# Fitting a helical minibinder to a bacterial ferredoxin family protein

How can a binder cover a loop that offers mostly backbone and nonpolar side chains while also accommodating the arginines around it? This site on a bacterial ferredoxin family protein poses that problem for a 90-residue minibinder.

Target sequence: MTARKVPRERIPWHPSVEIAKCTGCRVCYEFCQHGVYEWDETAGRPVVARPLNCLVGCSGCQPRCPAGAVSFPDVAEIAALIREIRRELTEGDQAANSRPNRRA

Starting binder: GFDINYVKKLLRKIKNLPGNKETQFKLAQKIFEEFQDQAIKEIKALEKKLKKSSDSKDKKKIKKEIKKIKDMVQKVHKFAQDIMIDILEQ

Structure prediction before any mutation:
């Protein structure tokens, strides 16, 4: 199988911050080395400003949140999505290599 | 020091293990996070040395080392991301 890589931008792996739990401690913002967060000074809370900068599989900011406000997607759901994207890419490649169906 | 080749080799071995892909993903995630934790500790130690330094030549050397570690971390993170996507795709 000739495989194009599943595009990172189609994989929704990034933190979510439950604002009701957030205490405004800045820990997630200061921990992240990939620029996923910005700090909203007016609201006193993080903003997930660049979710695609988050690396698939990285969740290091989650255990560092003392309020338990940071969560990540369910792994099984992400896996199902990745496989669905793979199927779409494979079917798209197969359709591109086939002549259009003529009407009978 | 970090041996990024060792970390990459370990991640490749995990990808090729038979069995439950979610267990493989969690193991790869743990290895990646341990590497990330060690890199952050080293960067923080260098940042403390940088604050205490009064010599501009010494400061430049410390800044170069911090950048070298950050660049190395970025390469490992991109590699680890590809491995984790491959595991979930299985």
């Amino acid at each position: 199988m000739t495989a194009r890589k599943v595009p990172r931008e189609r994989i929704p792996w990034h933190p979510s911050v439950e604002i009701a739990k957030c205490t405004g401690c800045r820990v997630c913002y200061e921990f992240c080395q990939h620029g996923v967060y910005e700090w909203d000074e007016t609201a006193g809370r993080p903003v997930v400003a660049r979710p695609l900068n988050c690396l698939v599989g990285c969740s290091g900011c989650q255990p560092r949140c003392p309020a338990g406000a940071v969560s990540f997607p369910d792994v099984a759901e992400i896996a199902a999505l990745i496989r669905e994207i793979r199927r779409e890419l494979t079917e798209g490649d197969q359709a591109a290599n086939s002549r259009p169906n003529r009407r009978a | 020091g970090f041996d990024i080749n060792y970390v990459k080799k370990l991640l490749r071995k995990i990808k090729n293990l038979p069995g439950n892909k979610e267990t493989q993903f969690k193991l790869a995630q743990k290895i990646f996070e341990e590497f990330q934790d060690q890199a952050i500790k080293e960067i923080k130690a260098l940042e403390k040395k940088l604050k205490k330094s009064s010599d501009s030549k010494d400061k430049k050397k410390i800044k170069k080392e911090i950048k070298k570690i950050k660049d190395m971390v970025q390469k490992v993170h991109k590699f680890a991301q590809d491995i984790m996507i491959d595991i979930l795709e299985q």

All structures here are computer-generated, and their effects on binding are predicted rather than measured. Each candidate is compared with the baseline, the best design so far. Residues belong to the binder unless identified as the target's.

## F25Y, Q29W, I40M and I85Q

On helix 2, F25 touches target G57 and V75, Q29 hydrogen-bonds to target G57 and S59, and I40 meets target F31. On helix 3, I85 contacts target I11, V56 and I82. Is binding diminished in this candidate?

Prediction: Yes, greatly diminished. No reliable pose emerges, so contacts cannot explain the loss.

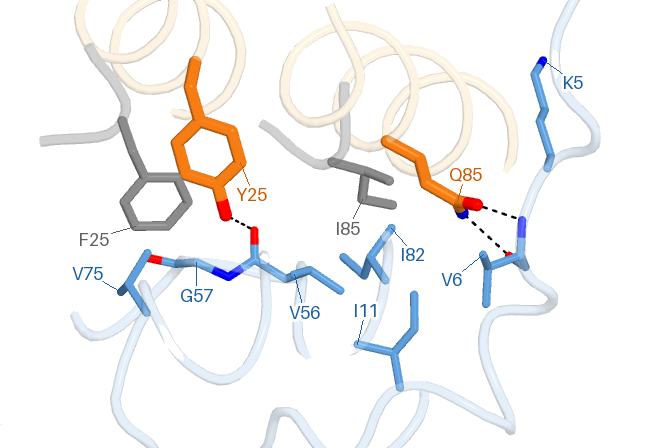
I85Q and F25Y near target I11, V56, G57 and V75, with old side chains gray, new ones orange and the target blue. The close-ups each come from a single predicted structure, whose polar contacts are dashed; the description keeps to bonds found in a majority of the models.

## F32R and I40T

Helix 2's F32 rests against target L55 and C58, and I40 against target F31. Is binding impaired by these replacements?

Prediction: No, it's preserved, and the baseline stays. R32 keeps target C58 while T40 grazes target Q33, suggesting some tolerance for polar side chains here.

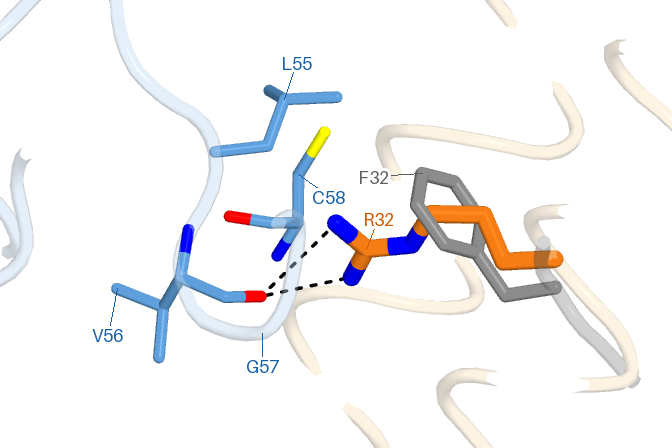
F32R beside target L55 and C58.

## E22R and Q74E

E22 on helix 2 brushes target A76; Q74 on helix 3 hydrogen-bonds to target H34. Do these replacements damage binding?

Prediction: They don't; binding is stable, though neither is adopted. R22 finds no lasting partner and E74 only skims target H34, so that hydrogen bond seems dispensable.

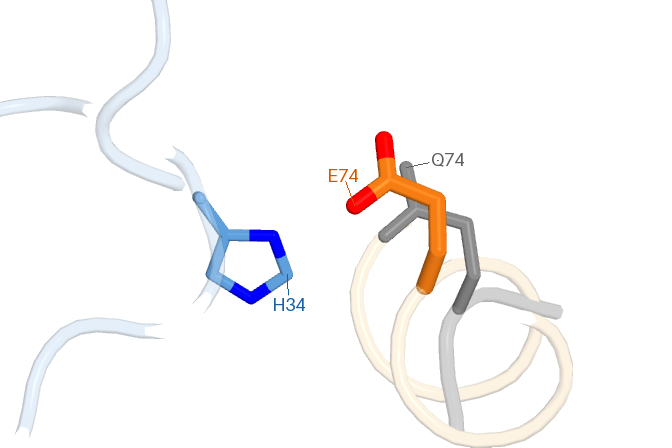
Q74E beside target H34.

## E22L and Q81E

E22 grazes target A76. Helix 3's Q81 contacts target L55 and V56, hydrogen-bonding to target R8 and the V56 backbone. Is binding diminished in this candidate?

Prediction: No; it is enhanced, and both replacements enter the baseline. L22 lies against target V75 and A76, while E81 keeps glutamine's loop contacts and forms a salt bridge with target R8. Nonpolar packing, charge pairing or both may be responsible.

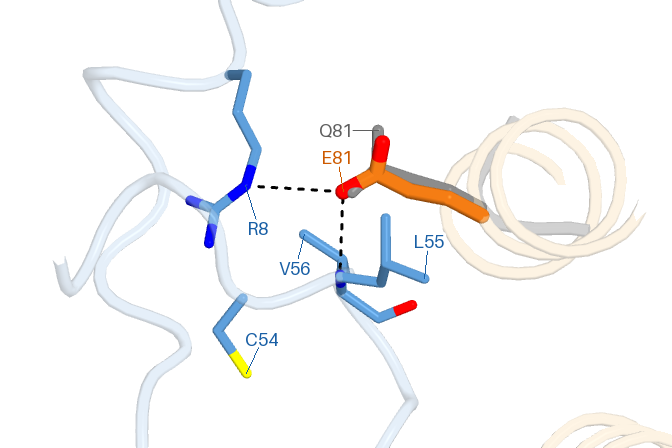
Q81E near target R8, L55 and V56.

## I43L and E47R

Neither I43 nor E47, on helix 2, consistently touches the target. Is binding impaired by replacing them?

Prediction: No, it's preserved. The new side chains also lack steady contacts, and the baseline stands.

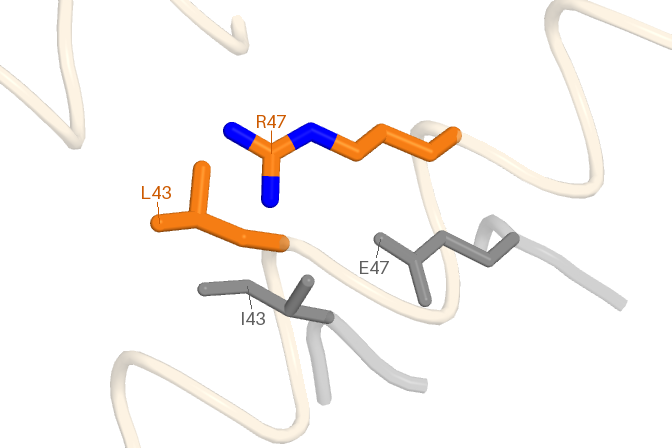
I43L and E47R, with no target residue close enough to draw.

## F25L and M84F

F25 contacts target W13, G57 and V75; helix 3's M84 also covers that glycine. Do these replacements damage binding?

Prediction: They do; binding suffers badly. L25 retains only target V75. F84 adds target L55 and V56, but I85 loses target I11. Glycine leaves backbone exposed, which a flat ring at position 25 may cover better than leucine.

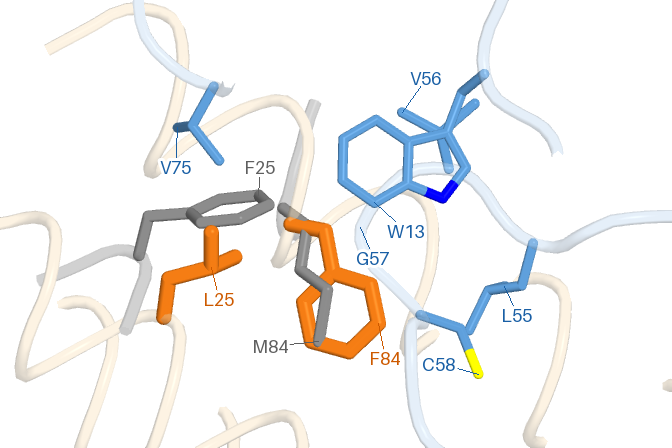
M84F and F25L around target W13, V56, G57 and V75.

## F25V and E89Y

F25 meets target W13, G57 and V75. Late in helix 3, E89 touches target I82 and pairs with target R86. Is binding diminished in this candidate?

Prediction: Yes, sharply. V25 loses steady contact, while Y89 trades the salt bridge for contacts with target R83. Shrinking position 25 is a plausible cause, though not an isolated one.

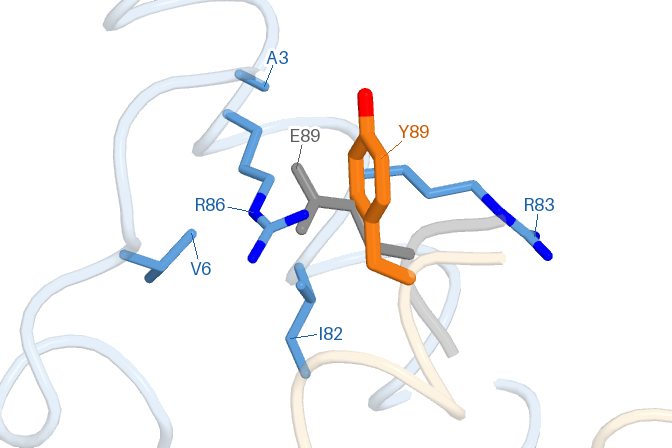
E89Y near target I82, R83 and R86.

## Q29M, F32A, I85M and E89M

Q29 hydrogen-bonds to the target's G57 backbone, F32 touches target C58, I85 meets target I11 and V56, and E89 pairs with target R86. Is binding impaired by these replacements?

Prediction: Yes, severely. The methionines find packing partners, but A32 has none and the binder shifts. F25 leaves target W13 and G57, and H77 loses its hydrogen bond to target H34. New nonpolar contacts apparently cannot compensate.

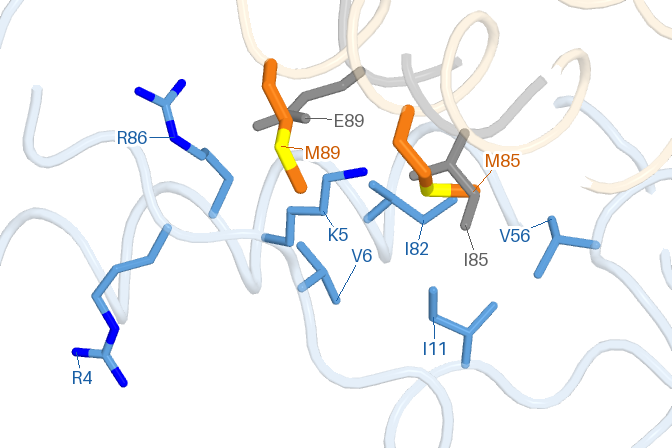
E89M and I85M near target K5, I11, I82 and R86.

## E33H, D37E, I40Y and E89A

Along helix 2, E33 lacks a steady partner, D37 pairs with target R64, and I40 touches target F31. E89 pairs with target R86. Do these replacements damage binding?

Prediction: They don't; binding improves, and all four join the baseline. H33 hydrogen-bonds to the target backbone at S59 and G60, E37 keeps the salt bridge, and Y40 lies against target F31 and R64. A89 still touches target R86, without charge pairing. The helix 2 gains may outweigh that loss, but no replacement can be credited alone.

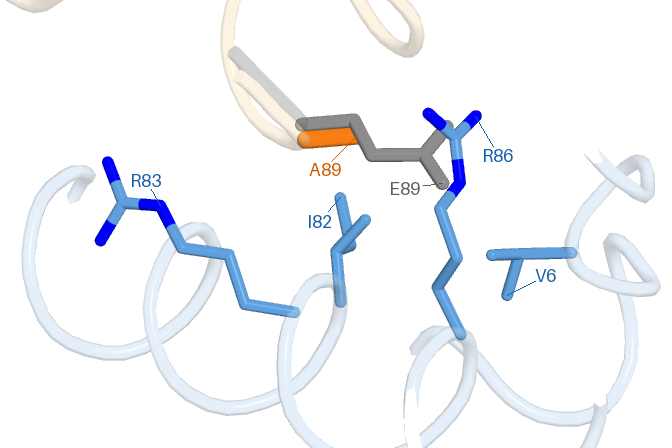
E89A near target I82 and R86.

## F25Y and M84P

F25 and M84 both cover target G57, and F25 also meets target V75. Is binding diminished in this candidate?

Prediction: Yes, greatly. Y25 keeps those contacts, but P84 touches target V56 instead, and Q29 loses its bond to target G57. Proline may distort helix 3, or the added hydroxyl may fit poorly.

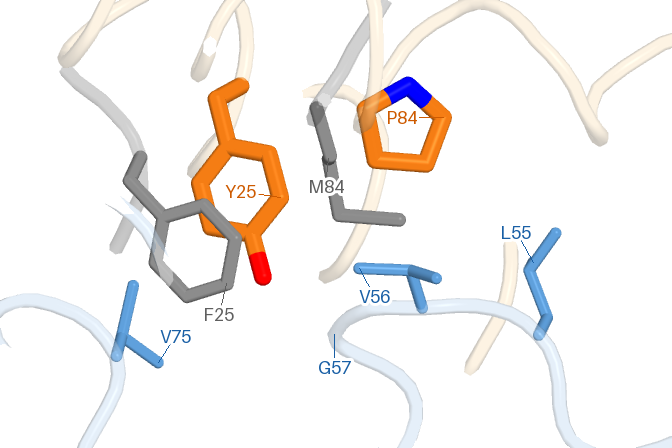
F25Y and M84P around target V56, G57 and V75.

## E47R and H77K

E47 has no steady partner. Helix 3's H77 rests on target H34 and L55, hydrogen-bonding to the former. Is binding impaired by these replacements?

Prediction: Yes, impaired. K77 keeps the same partners and R47 brushes target E30 and Q33, so the contacts offer no clear explanation.

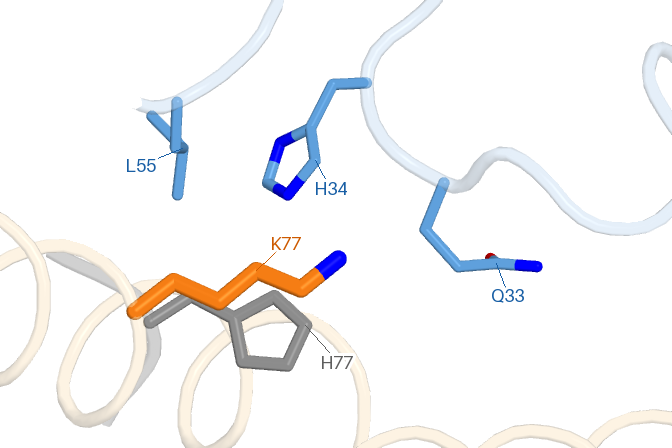
H77K beside target H34 and L55.

## F32W, Q36I, H77L and Q90D

F32 touches target L55 and C58, helix 2's Q36 meets target F31, H77 bonds to target H34, and terminal Q90 grazes target R83. Do these replacements damage binding?

Prediction: They do, severely. W32 adds target G57 and D90 changes little, but I36 makes only glancing contact and L77 loses target H34. Leucine's inability to form that hydrogen bond may contribute.

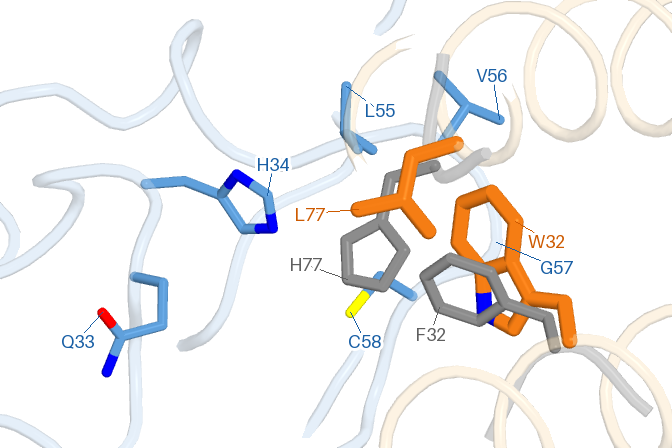
F32W and H77L near target H34, L55 and C58.

## A39M and K57V

A39 on helix 2 and K57 on helix 3 make no lasting target contact. Is binding diminished in this candidate?

Prediction: No, it is undiminished, probably because both positions remain outside the interface. Neither replacement is kept.

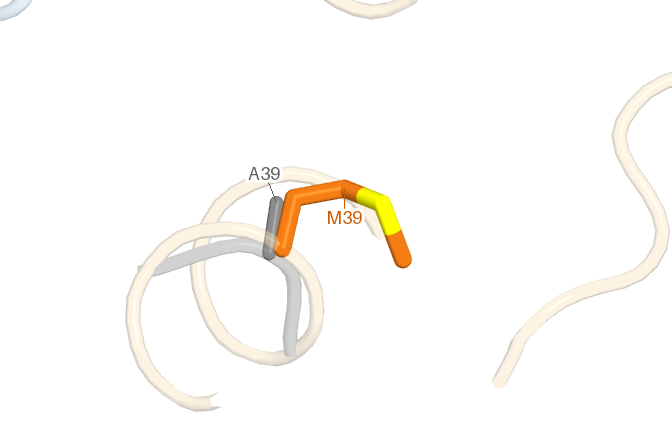
A39M, with no target residue within drawing distance.

## L22F, E81D, M84F and L88E

L22 touches target V75 and A76, E81 pairs with target R8, and M84 covers target G57. Helix 3's L88 meets target A79 and I82, its backbone bonding to target R83. Is binding impaired by these replacements?

Prediction: Yes, heavily. F84 broadens its packing, but F22 loses target A76, D81 the salt bridge, and E88 the backbone bond. Placing E88's charge against nonpolar side chains is probably costly too.

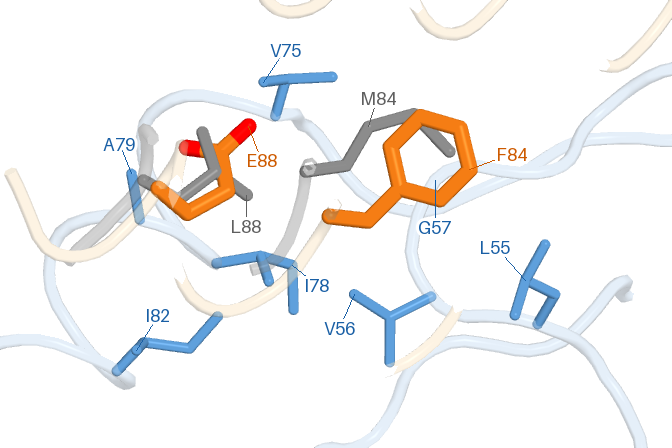
L88E and M84F near target G57, A79 and I82.

## F32Y, H33R, E37D and E81S

F32 contacts target L55 and C58, H33 bonds to target backbone, and E37 and E81 pair with target R64 and R8, respectively. Do these replacements damage binding?

Prediction: They do; binding suffers. Y32 loses target L55, R33 bonds to target S59 and Q62, and D37 keeps its bridge. Short, neutral S81 loses target R8, one plausible contributor.

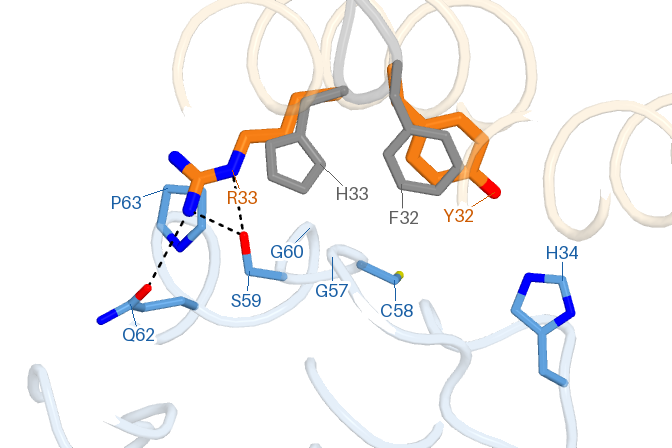
H33R and F32Y near target C58, S59 and Q62.

## D3L and H77K

D3, in a loop, has no steady target contact; H77 meets target H34 and L55. Is binding diminished in this candidate?

Prediction: Yes, diminished. L3 stays unengaged and K77 again keeps histidine's partners. Both lysine candidates decline, suggesting that histidine's compact ring suits this spot better than a flexible, charged chain.

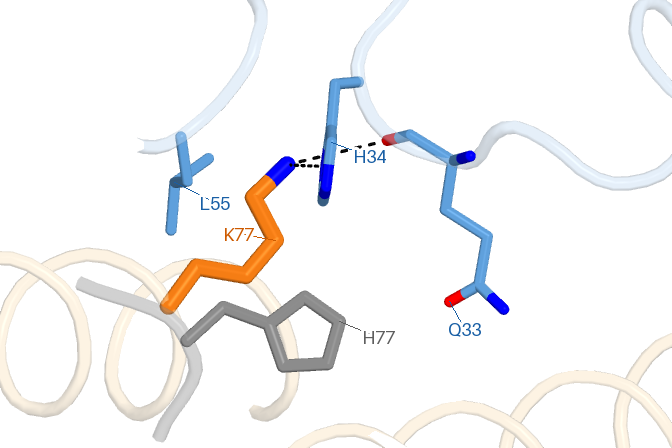
H77K near target Q33, H34 and L55.

## F25L, E81D, D86N and A89K

F25 covers target G57 and V75, and E81 pairs with target R8. Helix 3's D86 pairs with target R86, which A89 touches. Is binding impaired by these replacements?

Prediction: Yes, drastically. D81 keeps its bridge this time, but L25 and N86 disengage and H33 loses its bonds to target backbone. K89 puts positive charge beside target R86, probably adding repulsion.

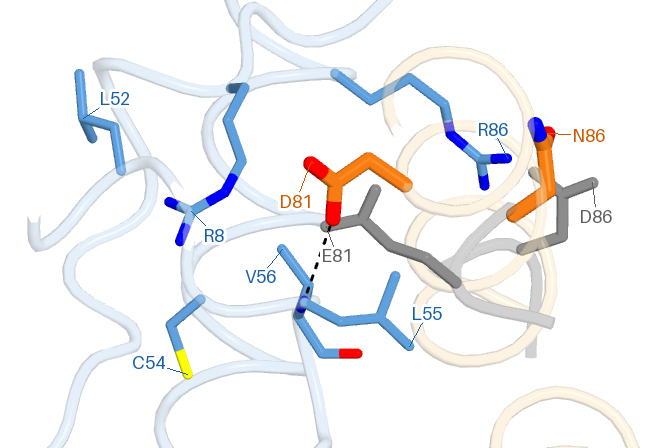
E81D and D86N near target R8, V56 and R86.

## Q74R and E81L

Q74 hydrogen-bonds to target Q33 and H34; E81 engages target R8 and the V56 backbone. Do these replacements damage binding?

Prediction: They do; binding suffers. R74 disengages, and L81 packs without the salt bridge or hydrogen bond, suggesting that filling the space is not enough.

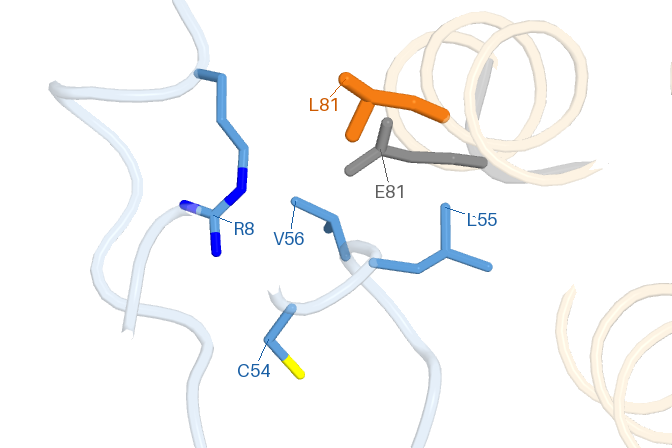
E81L beside target R8, L55 and V56.

## I43V, H77Y, E81R and I85M

I43 grazes target Q33, H77 bonds to target H34, E81 pairs with target R8, and I85 meets target I11, V56 and I82. Is binding diminished in this candidate?

Prediction: Yes, greatly. V43 loses contact, Y77 bonds to the target's L55 backbone instead, M85 loses target I82, and R81 retains only target L55. Reversing the charge near target R8 is a likely contributor.

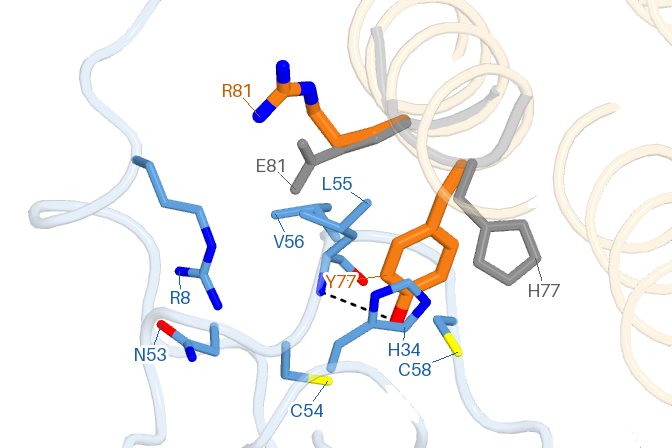
H77Y and E81R near target R8, H34 and L55.

## What the target asks of a binder

The best design carries E22L, E33H, D37E, I40Y, Q81E and E89A. It has a confidently modelled interface and is predicted to bind better than the start.

Final binder: GFDINYVKKLLRKIKNLPGNKLTQFKLAQKIFHEFQEQAYKEIKALEKKLKKSSDSKDKKKIKKEIKKIKDMVQKVHKFAEDIMIDILAQ

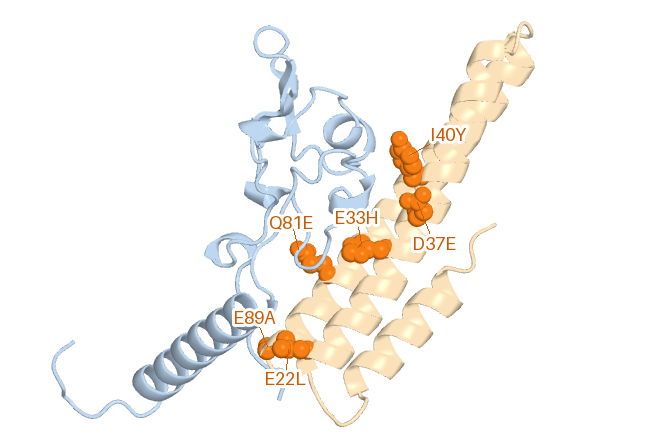
The final complex, with the target pale blue, the binder pale orange and changed side chains as orange spheres.

The predictions favor nonpolar cover for the target's L55 to C58 loop from F25, F32, M84 and I85, with leucines at 22 and 88 against the neighboring target helix. They also favor hydrogen bonds to target backbone from Q29, H33 and E81, histidine at 77 beside target H34, and tyrosine at 40 against target F31 and R64. Acidic residues at 81, 37 and 86 complement target R8, R64 and R86, respectively.

They disfavor candidates that replace F25 or H77, shorten E81 or remove its negative charge, or put phenylalanine or proline at 84. Because the replacements come in groups, these preferences for individual positions remain inferences.